# Fitting a minibinder to a bacterial amino acid decarboxylase

This site on a bacterial amino acid decarboxylase mixes two kinds of chemistry. A helix and a proline-containing loop offer hydrophobic surface, but charged and polar side chains lie among and around them. A binder has to cover the greasy parts without stranding polar groups away from water. Our starting point is a 71-residue, three-helix minibinder.

Target: MSFKTHGVDAYARLIHQNVRQAHYLAGLVTKHPRLELLAPAPLNVVCFRFVAPGADDVALNALNKEILLRIQESGVAIPSQTMLDGRFAIRVAITNHRSRRADFDLLVRTVVETGTALRKG

Starting binder: SRIAILKALIQEYLEALRILFSSEEAKKAYDEIERSFQEAIKNTTDEENLEEAAEYLRSIVEVAIRIRKNQ

Predicted structure:
Amino acid sequence: MSFKTHGVDAYARLIHQNVRQAHYLAGLVTKHPRLELLAPAPLNVVCFRFVAPGADDVALNALNKEILLRIQESGVAIPSQTMLDGRFAIRVAITNHRSRRADFDLLVRTVVETGTALRKG
Amino acid sequence: SRIAILKALIQEYLEALRILFSSEEAKKAYDEIERSFQEAIKNTTDEENLEEAAEYLRSIVEVAIRIRKNQ
């Protein structure tokens, strides 16, 4: 239930939800041995990459660029990209009320599965 | 520096939201948001992520102001 006055206060809940979701995703990344968080996550933004044993930044940049392309083509998610100090990052900006923790679980699983498959190929 | 300007803008937008949020529940949520943001920006030098955060907050401030004006 939301009245006009409660409508403004509902944005406090939206921001809080988006920030908590970003923290959840960042936590999944930090805990996973094949993922690396590439920057502090201000508010609603998470930047991370897939890592593989023995791969340098050049190899990881190429690998993560391919991972991102495949995720976008599959329709699982549409994260963006950025370069952070010469490292290619998968970038997620959380701005809506529809995202669920399960969406971030699926994203992380898909990144890891895709990167693992590409590494074997 | 651009980073310092962006951090200052984000602080300004957060203060605007603090003023616009009226219920105790919204103010508690705001306090958690502000605390989380302050922790994150201490070590951030990433201009693009700060620009995203600033734009995110700016768009919400603009919507909130519009809602208040129509009330």
């Amino acid at each position: 239930m939301s009245f006009k006055t409660h409508g403004v206060d509902a944005y406090a809940r939206l921001i809080h939800q988006n920030v908590r979701q970003a923290h959840y995703l960042a936590g999944l990344v930090t805990k996973h041995p094949r993922l690396e968080l590439l920057a502090p996550a201000p508010l609603n933004v998470v930047c991370f990459r897939f890592v593989a044993p023995g791969a340098d930044d050049v190899a990881l940049n190429a690998l993560n660029k391919e991972i991102l392309l495949r995720i976008q083509e599959s329709g699982v998610a549409i994260p963006s990209q950025t370069m952070l100090d010469g490292r290619f990052a998968i970038r997620v900006a959380i701005t809506n009320h529809r995202s669920r923790r399960a969406d971030f679980d699926l994203l992380v699983r898909t990144v890891v599965e895709t990167g693992t498959a590409l590494r074997k190929g | 520096s651009r980073i310092a300007i962006l951090k200052a803008l984000i602080q300004e937008y957060l203060e605007a939201l603090r003023i616009l949020f009226s219920s105790e529940e919204a103010k508690k949520a705001y306090d958690e948001i502000e605390r989380s943001f302050q922790e994150a920006i201490k070590n951030t030098t990433d201009e693009e992520n700060l620009e995203e955060a600033a734009e995110y907050l700016r768009s919400i401030v603009e919507v909130a102001i519009r809602i208040r004006k129509n009330q």

All structures and outcomes here are computed from models of the interface, and none is measured. Each variant is built on the current lead, the best design so far, and compared with it. Substitutions always belong to the binder.

1. Phe21→Trp with Ala40→Leu is predicted to destabilize the complex. In the starting design, binder Phe21 reaches from a loop to target Val8, Tyr11 and Ala12, while Ala40, in the second helix, rests on target Pro42. Both replacements add bulk, but no reliable binding mode emerges to show whether either is crowded.

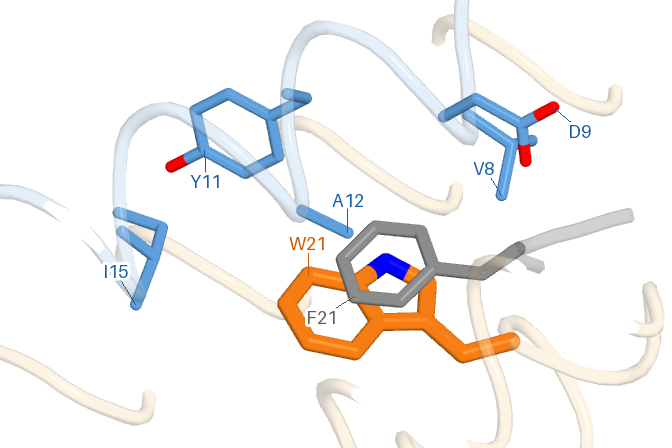
Phe21→Trp near target Val8, Tyr11 and Ala12, with the old side chain gray, the new one orange and target residues blue. Each close-up shows one of several predicted models, with close polar atoms joined by dashes; the text counts only contacts that most of the models share.

2. For Ser23→Thr, Glu25→Leu, Ile33→Arg and Glu52→Met, computed binding goes down sharply. The lead's Ser23 hydrogen-bonds to target Asp9, Ile33 lies against target Ile15 and His16, Glu52 meets target Val45 and Ala93, and Glu25 only grazes the target. Arginine at a partly hydrophobic contact may be costly, though the variant's placement is too uncertain to tell.

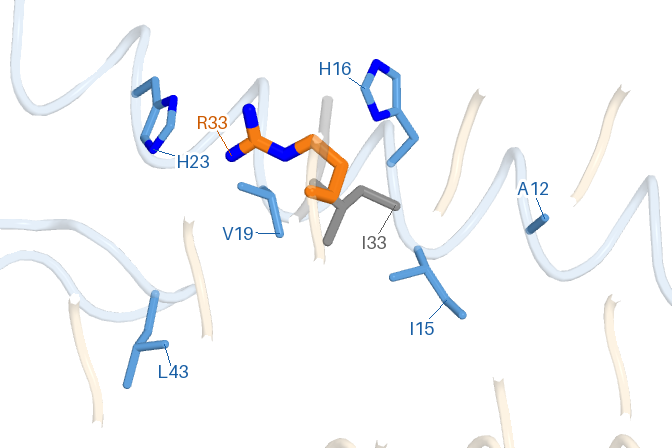
Ile33→Arg with target Ile15, His16, Val19 and Leu43.

3. The predicted effect of Ala26→Trp, Phe37→Ala, Asn49→Ala and Gln71→Asp is negative. The binder shifts, with Trp26 on target Val8 and Ala12 where alanine touched Asp9. Ala37 still reaches target Leu43, but position 49 loses its hydrogen bond to target Arg91, and position 71 lets go of target Lys4. Backbone hydrogen bonds from binder Ser22 and Ser23 to target Asp9 also disappear. The new packing apparently cannot cover these losses.

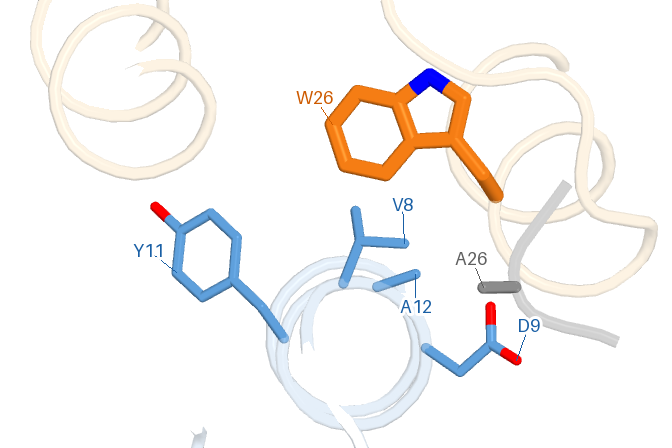
Ala26→Trp beside target Val8, Asp9, Tyr11 and Ala12.

4. Leu17→Tyr, Glu25→Met, Ala53→Leu and Gln71→Met are computed to be highly unfavorable. The first three positions only brush the target in the lead. Gln71, at the binder's tip, hydrogen-bonds to the backbone of target Lys4, which a methionine side chain cannot readily do. With no dependable model of the complex, the cause stays open.

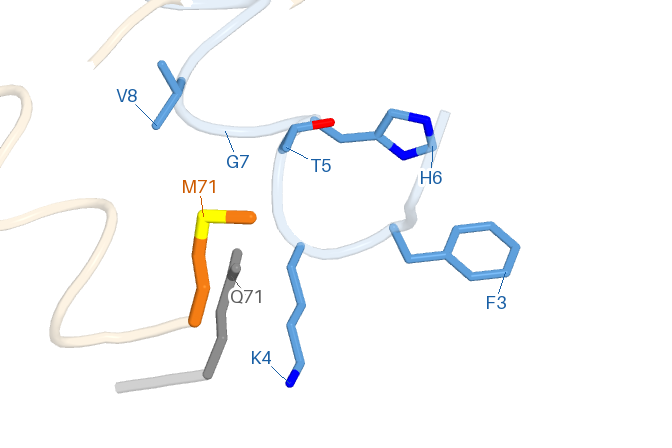
Gln71→Met near target Phe3, Lys4 and Thr5.

5. Combining Leu17→Tyr, Ala29→Val, Ile33→Val and Phe37→Met has a strongly negative predicted effect. The last three positions run along the second helix, facing target Ala12, Ile15, His16 and Leu43. All three stay hydrophobic, so shape may matter, as may the tyrosine in the first helix. The prediction cannot settle on a pose.

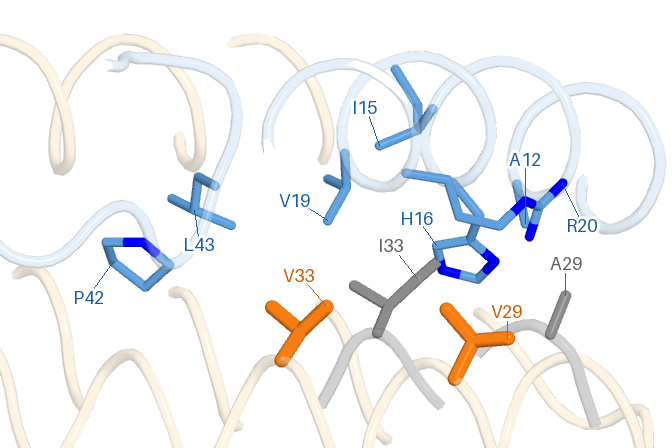
Ile33→Val and Ala29→Val opposite target Ala12, Ile15, His16 and Leu43.

6. Phe21→Asn and Glu48→His are predicted to destabilize the complex severely, leaving its arrangement unclear. Binder Glu48 had hydrogen-bonded to target Thr82. Asparagine is small and polar, and is probably a poor substitute for the ring that covered target Val8, Tyr11 and Ala12.

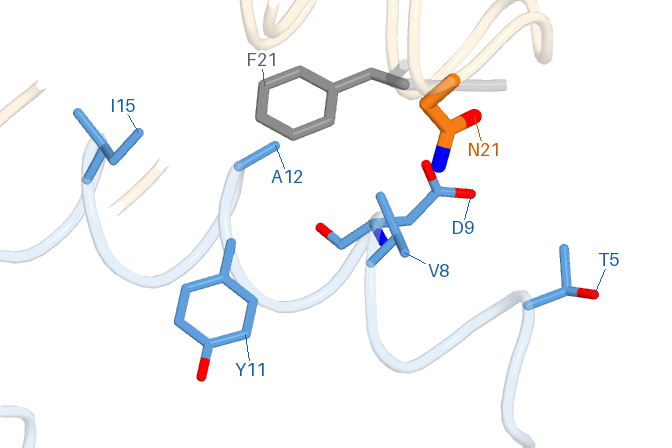
Phe21→Asn laid onto the earlier pose, near target Val8, Tyr11 and Ala12.

7. With Phe21→Trp, Asp46→Gln, Ala53→Asn and Ile67→Ala, computed binding goes up sharply, and this variant becomes the current lead. The binder settles into a new position. Trp21 covers target Tyr11, Ala12 and Ile15. Where Asp46 simply touched target Leu84, the longer, neutral Gln46 hydrogen-bonds to target Asp85 and the Leu38 backbone, and lies against Ala39. Asn53 meets target Pro42, while Ala67 nearly releases target Val8.

The new contacts plausibly outweigh the backbone hydrogen bonds lost at target Asp9. No single substitution can claim the gain, and Trp21 also appeared in the unfavorable first variant.

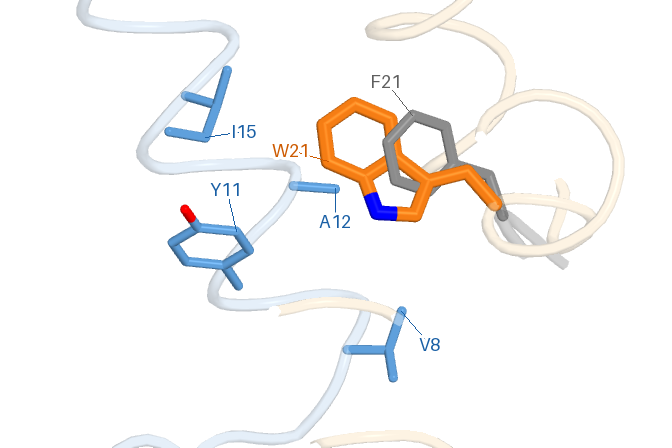
Phe21→Trp with the old binder laid onto the new pose, against target Val8, Tyr11, Ala12 and Ile15.

8. Thr44→Ile plus Glu48→Met is computed to be very unfavorable. In the lead, binder Thr44 skims target Pro40, and Glu48 skims target Met83 and Leu84. Making these fringe positions hydrophobic yields no trustworthy complex, and their faint contacts do not explain so large a drop.

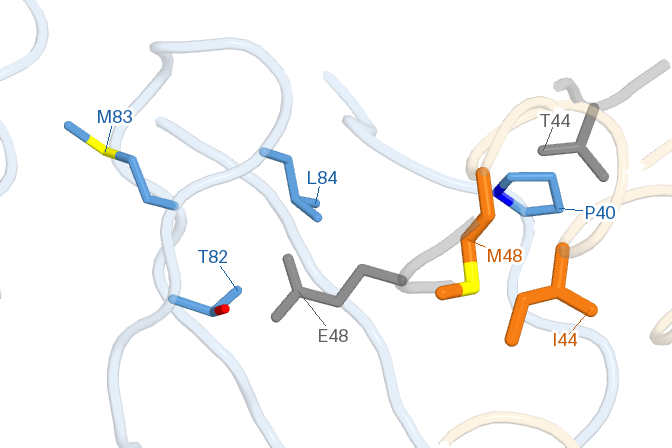
Thr44→Ile and Glu48→Met laid onto the earlier pose, near target Pro40, Met83 and Leu84.

9. Computed binding falls steeply with Ser23→Thr, Asn53→Leu, Leu57→Met and Ile60→Met. Three of these reshape the third helix, where Asn53 contacts target Pro42, Leu57 grazes target Leu43 and Ile60 sits on target Ile15. The other alters a hydrogen-bond partner of target Asp9. Flexible methionines may fit less snugly, but the model is too uncertain to show it.

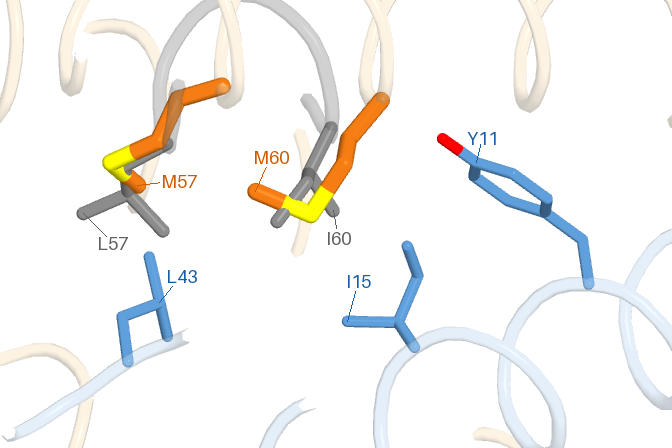
Ile60→Met and Leu57→Met with target Tyr11, Ile15 and Leu43.

10. The predicted effect of Ser23→Arg and Glu25→Asp is strongly negative, and no convincing pose is found. The lead's Ser23 hydrogen-bonds to target Asp9, while Glu25 forms a salt bridge with target Arg13. Arginine complements Asp9 in charge but may be too large here, and the shorter aspartate may fall short of Arg13.

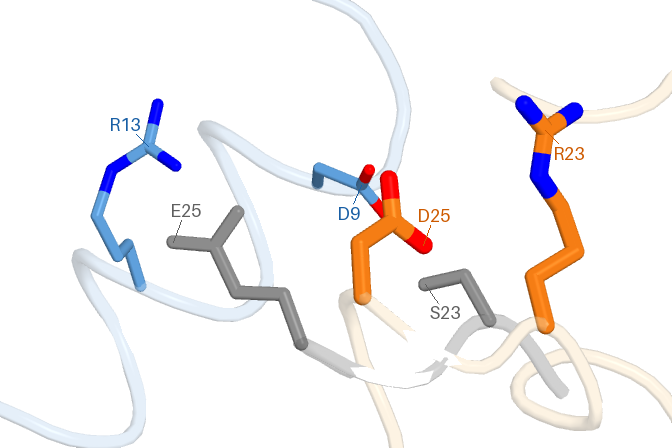
Glu25→Asp and Ser23→Arg laid onto the earlier pose, beside target Asp9 and Arg13.

11. Phe37→Met with Ala40→Asn is predicted to stabilize the complex, and both are carried forward. Each keeps its partners: target Pro42 and Leu43 for position 37, and target Pro40 and Pro42 for position 40. Elsewhere, binder Leu57 closes onto target Leu43, and Glu25 is no longer close to the like charge of target Asp9, though Glu32 loses target His23. The pair may allow a better fit around the loop. Met37 was also in variant 5, so its setting seems to matter.

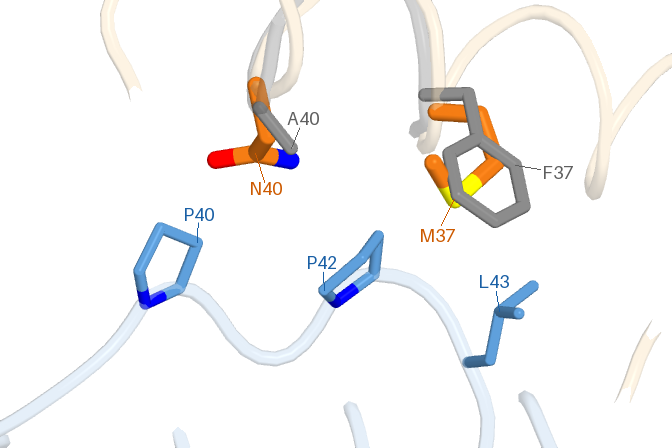
Phe37→Met and Ala40→Asn against target Pro40, Pro42 and Leu43.

12. Ser23→Asp, Glu32→Lys, Asn40→Val and Glu48→Gly send computed binding far down. The binder cannot be placed reliably, but charge offers a possible reason. Asp23 would face target Asp9, and Lys32 would turn a salt bridge with target Arg20 into a repulsion. Val40 also changes the contact with the target's prolines, and glycine may loosen the third helix.

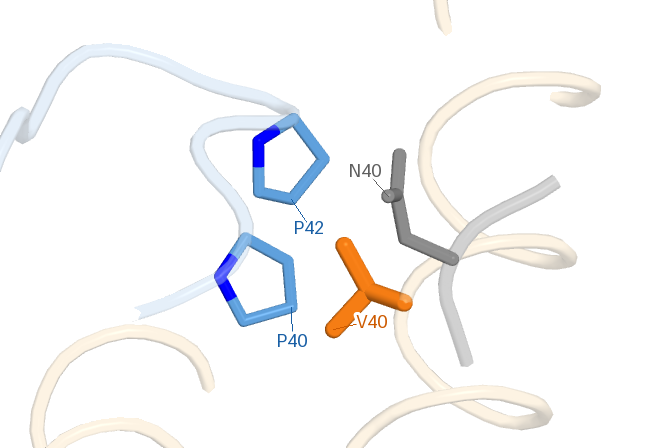
Asn40→Val laid onto the earlier pose, next to target Pro40 and Pro42.

13. Ala29→Lys, Glu32→Asp, Ser36→Phe and Glu48→Arg are predicted to destabilize the complex greatly. The binder moves, and Lys29 hardly reaches target His16, where alanine fitted against both Ala12 and His16. Asp32 has no lasting partner, and Arg48 only skims target Ser80. Phe36 lies on target Pro42 and Val45 but forfeits serine's hydrogen bonds to His23 and the Pro42 backbone. Larger side chains may be prying the second helix away, and binder Trp21 loses target Tyr11 as well.

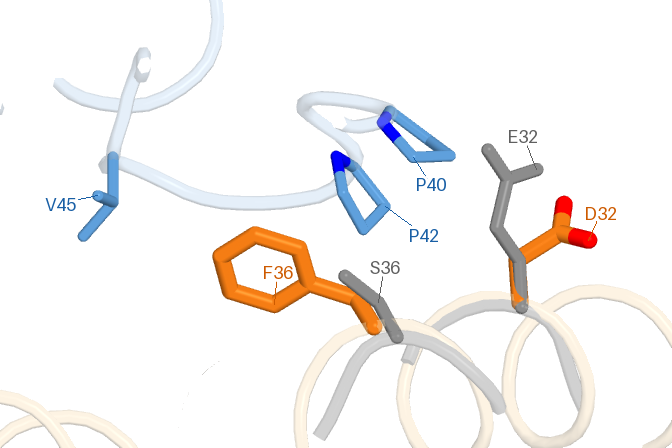
Ser36→Phe and Glu32→Asp with the old binder laid onto the new pose, near target Pro40, Pro42 and Val45.

14. Glu32→Val, Glu52→Asp, Arg66→Ile and Arg68→Lys are computed to be favorable, and all four enter the current lead. Val32 stays against target His16, giving up a hydrogen bond there and the salt bridge to target Arg20. Asp52 retains contact with target Val45 and the salt bridge to Arg91. Ile66 makes no stable contact, and Lys68 just brushes target Val8. The gain may be indirect, since binder Tyr56 picks up a hydrogen bond to target Asn18 and Gln46 now reaches target Leu84.

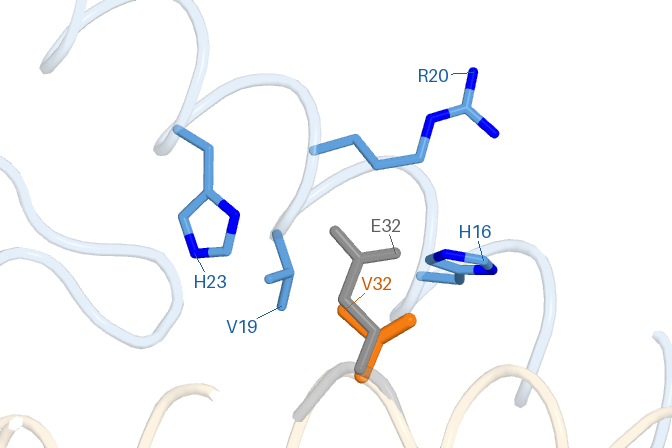
Glu32→Val facing target His16, Val19, Arg20 and His23.

15. For Trp21→Phe, Val32→Glu, Asn53→Ser and Tyr56→Arg, the predicted effect is negative and large. The first two restore starting residues, and Ser53 shortens a side chain touching target Leu43. Binder Tyr56 had covered target Ile15, Leu43 and Asn44 while hydrogen-bonding to Asn18. A charged arginine probably suits that spot poorly, although no firm pose is available to check.

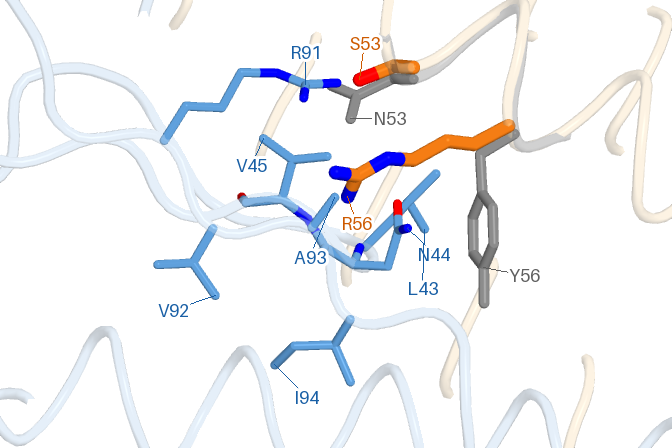
Tyr56→Arg and Asn53→Ser laid onto the earlier pose, near target Leu43, Asn44, Val45 and Arg91.

16. Computed binding drops heavily with Leu20→Met, Trp21→Arg, Val32→Ile and Tyr56→Leu, and the binder's position becomes uncertain. The changes at 20 and 32, near target Val8 and His16 respectively, are conservative. The likelier cost is losing two aromatic rings that both cover target Ile15, along with the hydroxyl that bonds to target Asn18.

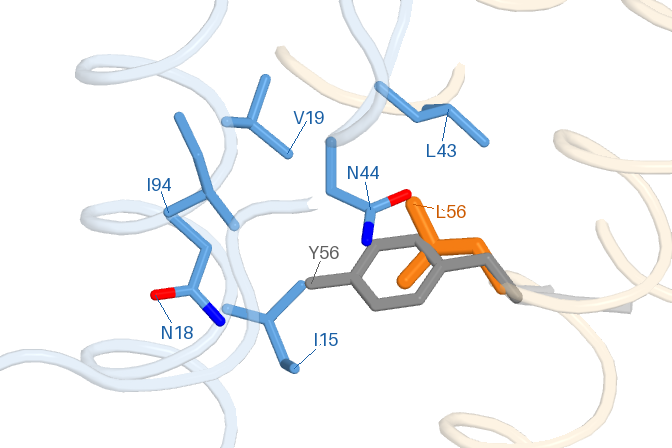
Tyr56→Leu laid onto the earlier pose, among target Ile15, Asn18, Leu43 and Asn44.

17. Ser23→Asn, Ser36→Asp, Asn40→Pro and Leu57→Phe are computed to be deeply unfavorable, with no well-defined complex. Both serines had hydrogen-bonded to the target, and aspartate at 36 would be a poor donor to the target's Pro42 backbone. Proline may also distort the second helix, and Phe57 may crowd target Leu43.

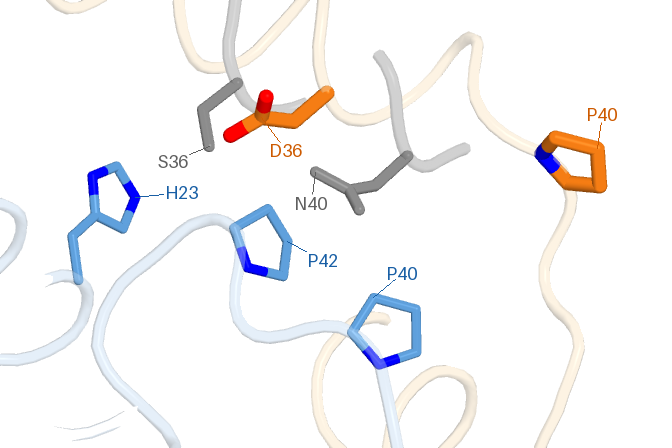
Ser36→Asp and Asn40→Pro laid onto the earlier pose, by target His23, Pro40 and Pro42.

The best design is variant 14, which also carries the substitutions from variants 7 and 11. Its interface is modelled with confidence, and its predicted binding is far better than that of the starting design.

Final binder: SRIAILKALIQEYLEALRILWSSEEAKKAYDVIERSMQENIKNTTQEENLEDNAEYLRSIVEVAIIAKKNQ

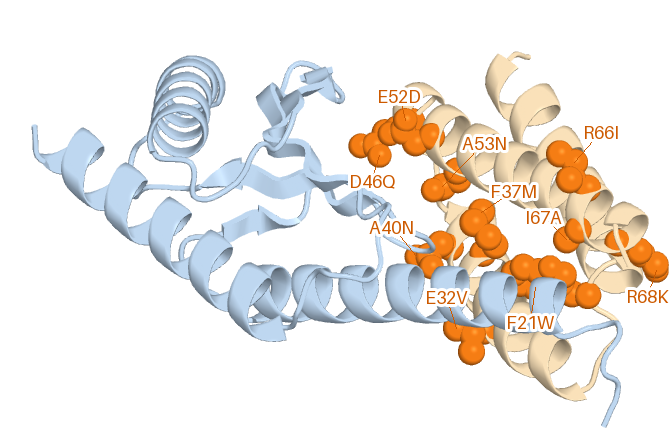
The final complex, with the target pale blue, the binder pale orange and side chains that differ from the start as orange spheres.

What does this target want? Because substitutions came in groups, each positional preference is an inference. The predictions favor aromatic rings at binder positions 21 and 56: tryptophan over target Tyr11, Ala12 and Ile15, and tyrosine spanning target Ile15 and Leu43 with a hydrogen bond to Asn18. Hydrophobic Ile33, Met37, Leu57 and Ile60 complete the cover of target Leu43 and Ile15, while compact Ala29 and Val32 sit against target His16.

Around that core, the models favor polar groups of the right reach. Binder Ser23 bonds to target Asp9, and Ser36 to target His23 and the Pro42 backbone. Binder Gln46 and asparagines at 40, 49 and 53 line the target's Leu38–Leu43 loop, with Gln46 also bonding to target Asp85. Acidic side chains at 25 and 52 pair with target Arg13 and Arg91.

The predictions argue against replacing either aromatic with a non-aromatic residue, swapping out those two serines, or putting long, charged side chains at 29 and 33. They also give no support to making fringe positions such as 44 and 48 greasier simply because hydrophobic target surface is nearby.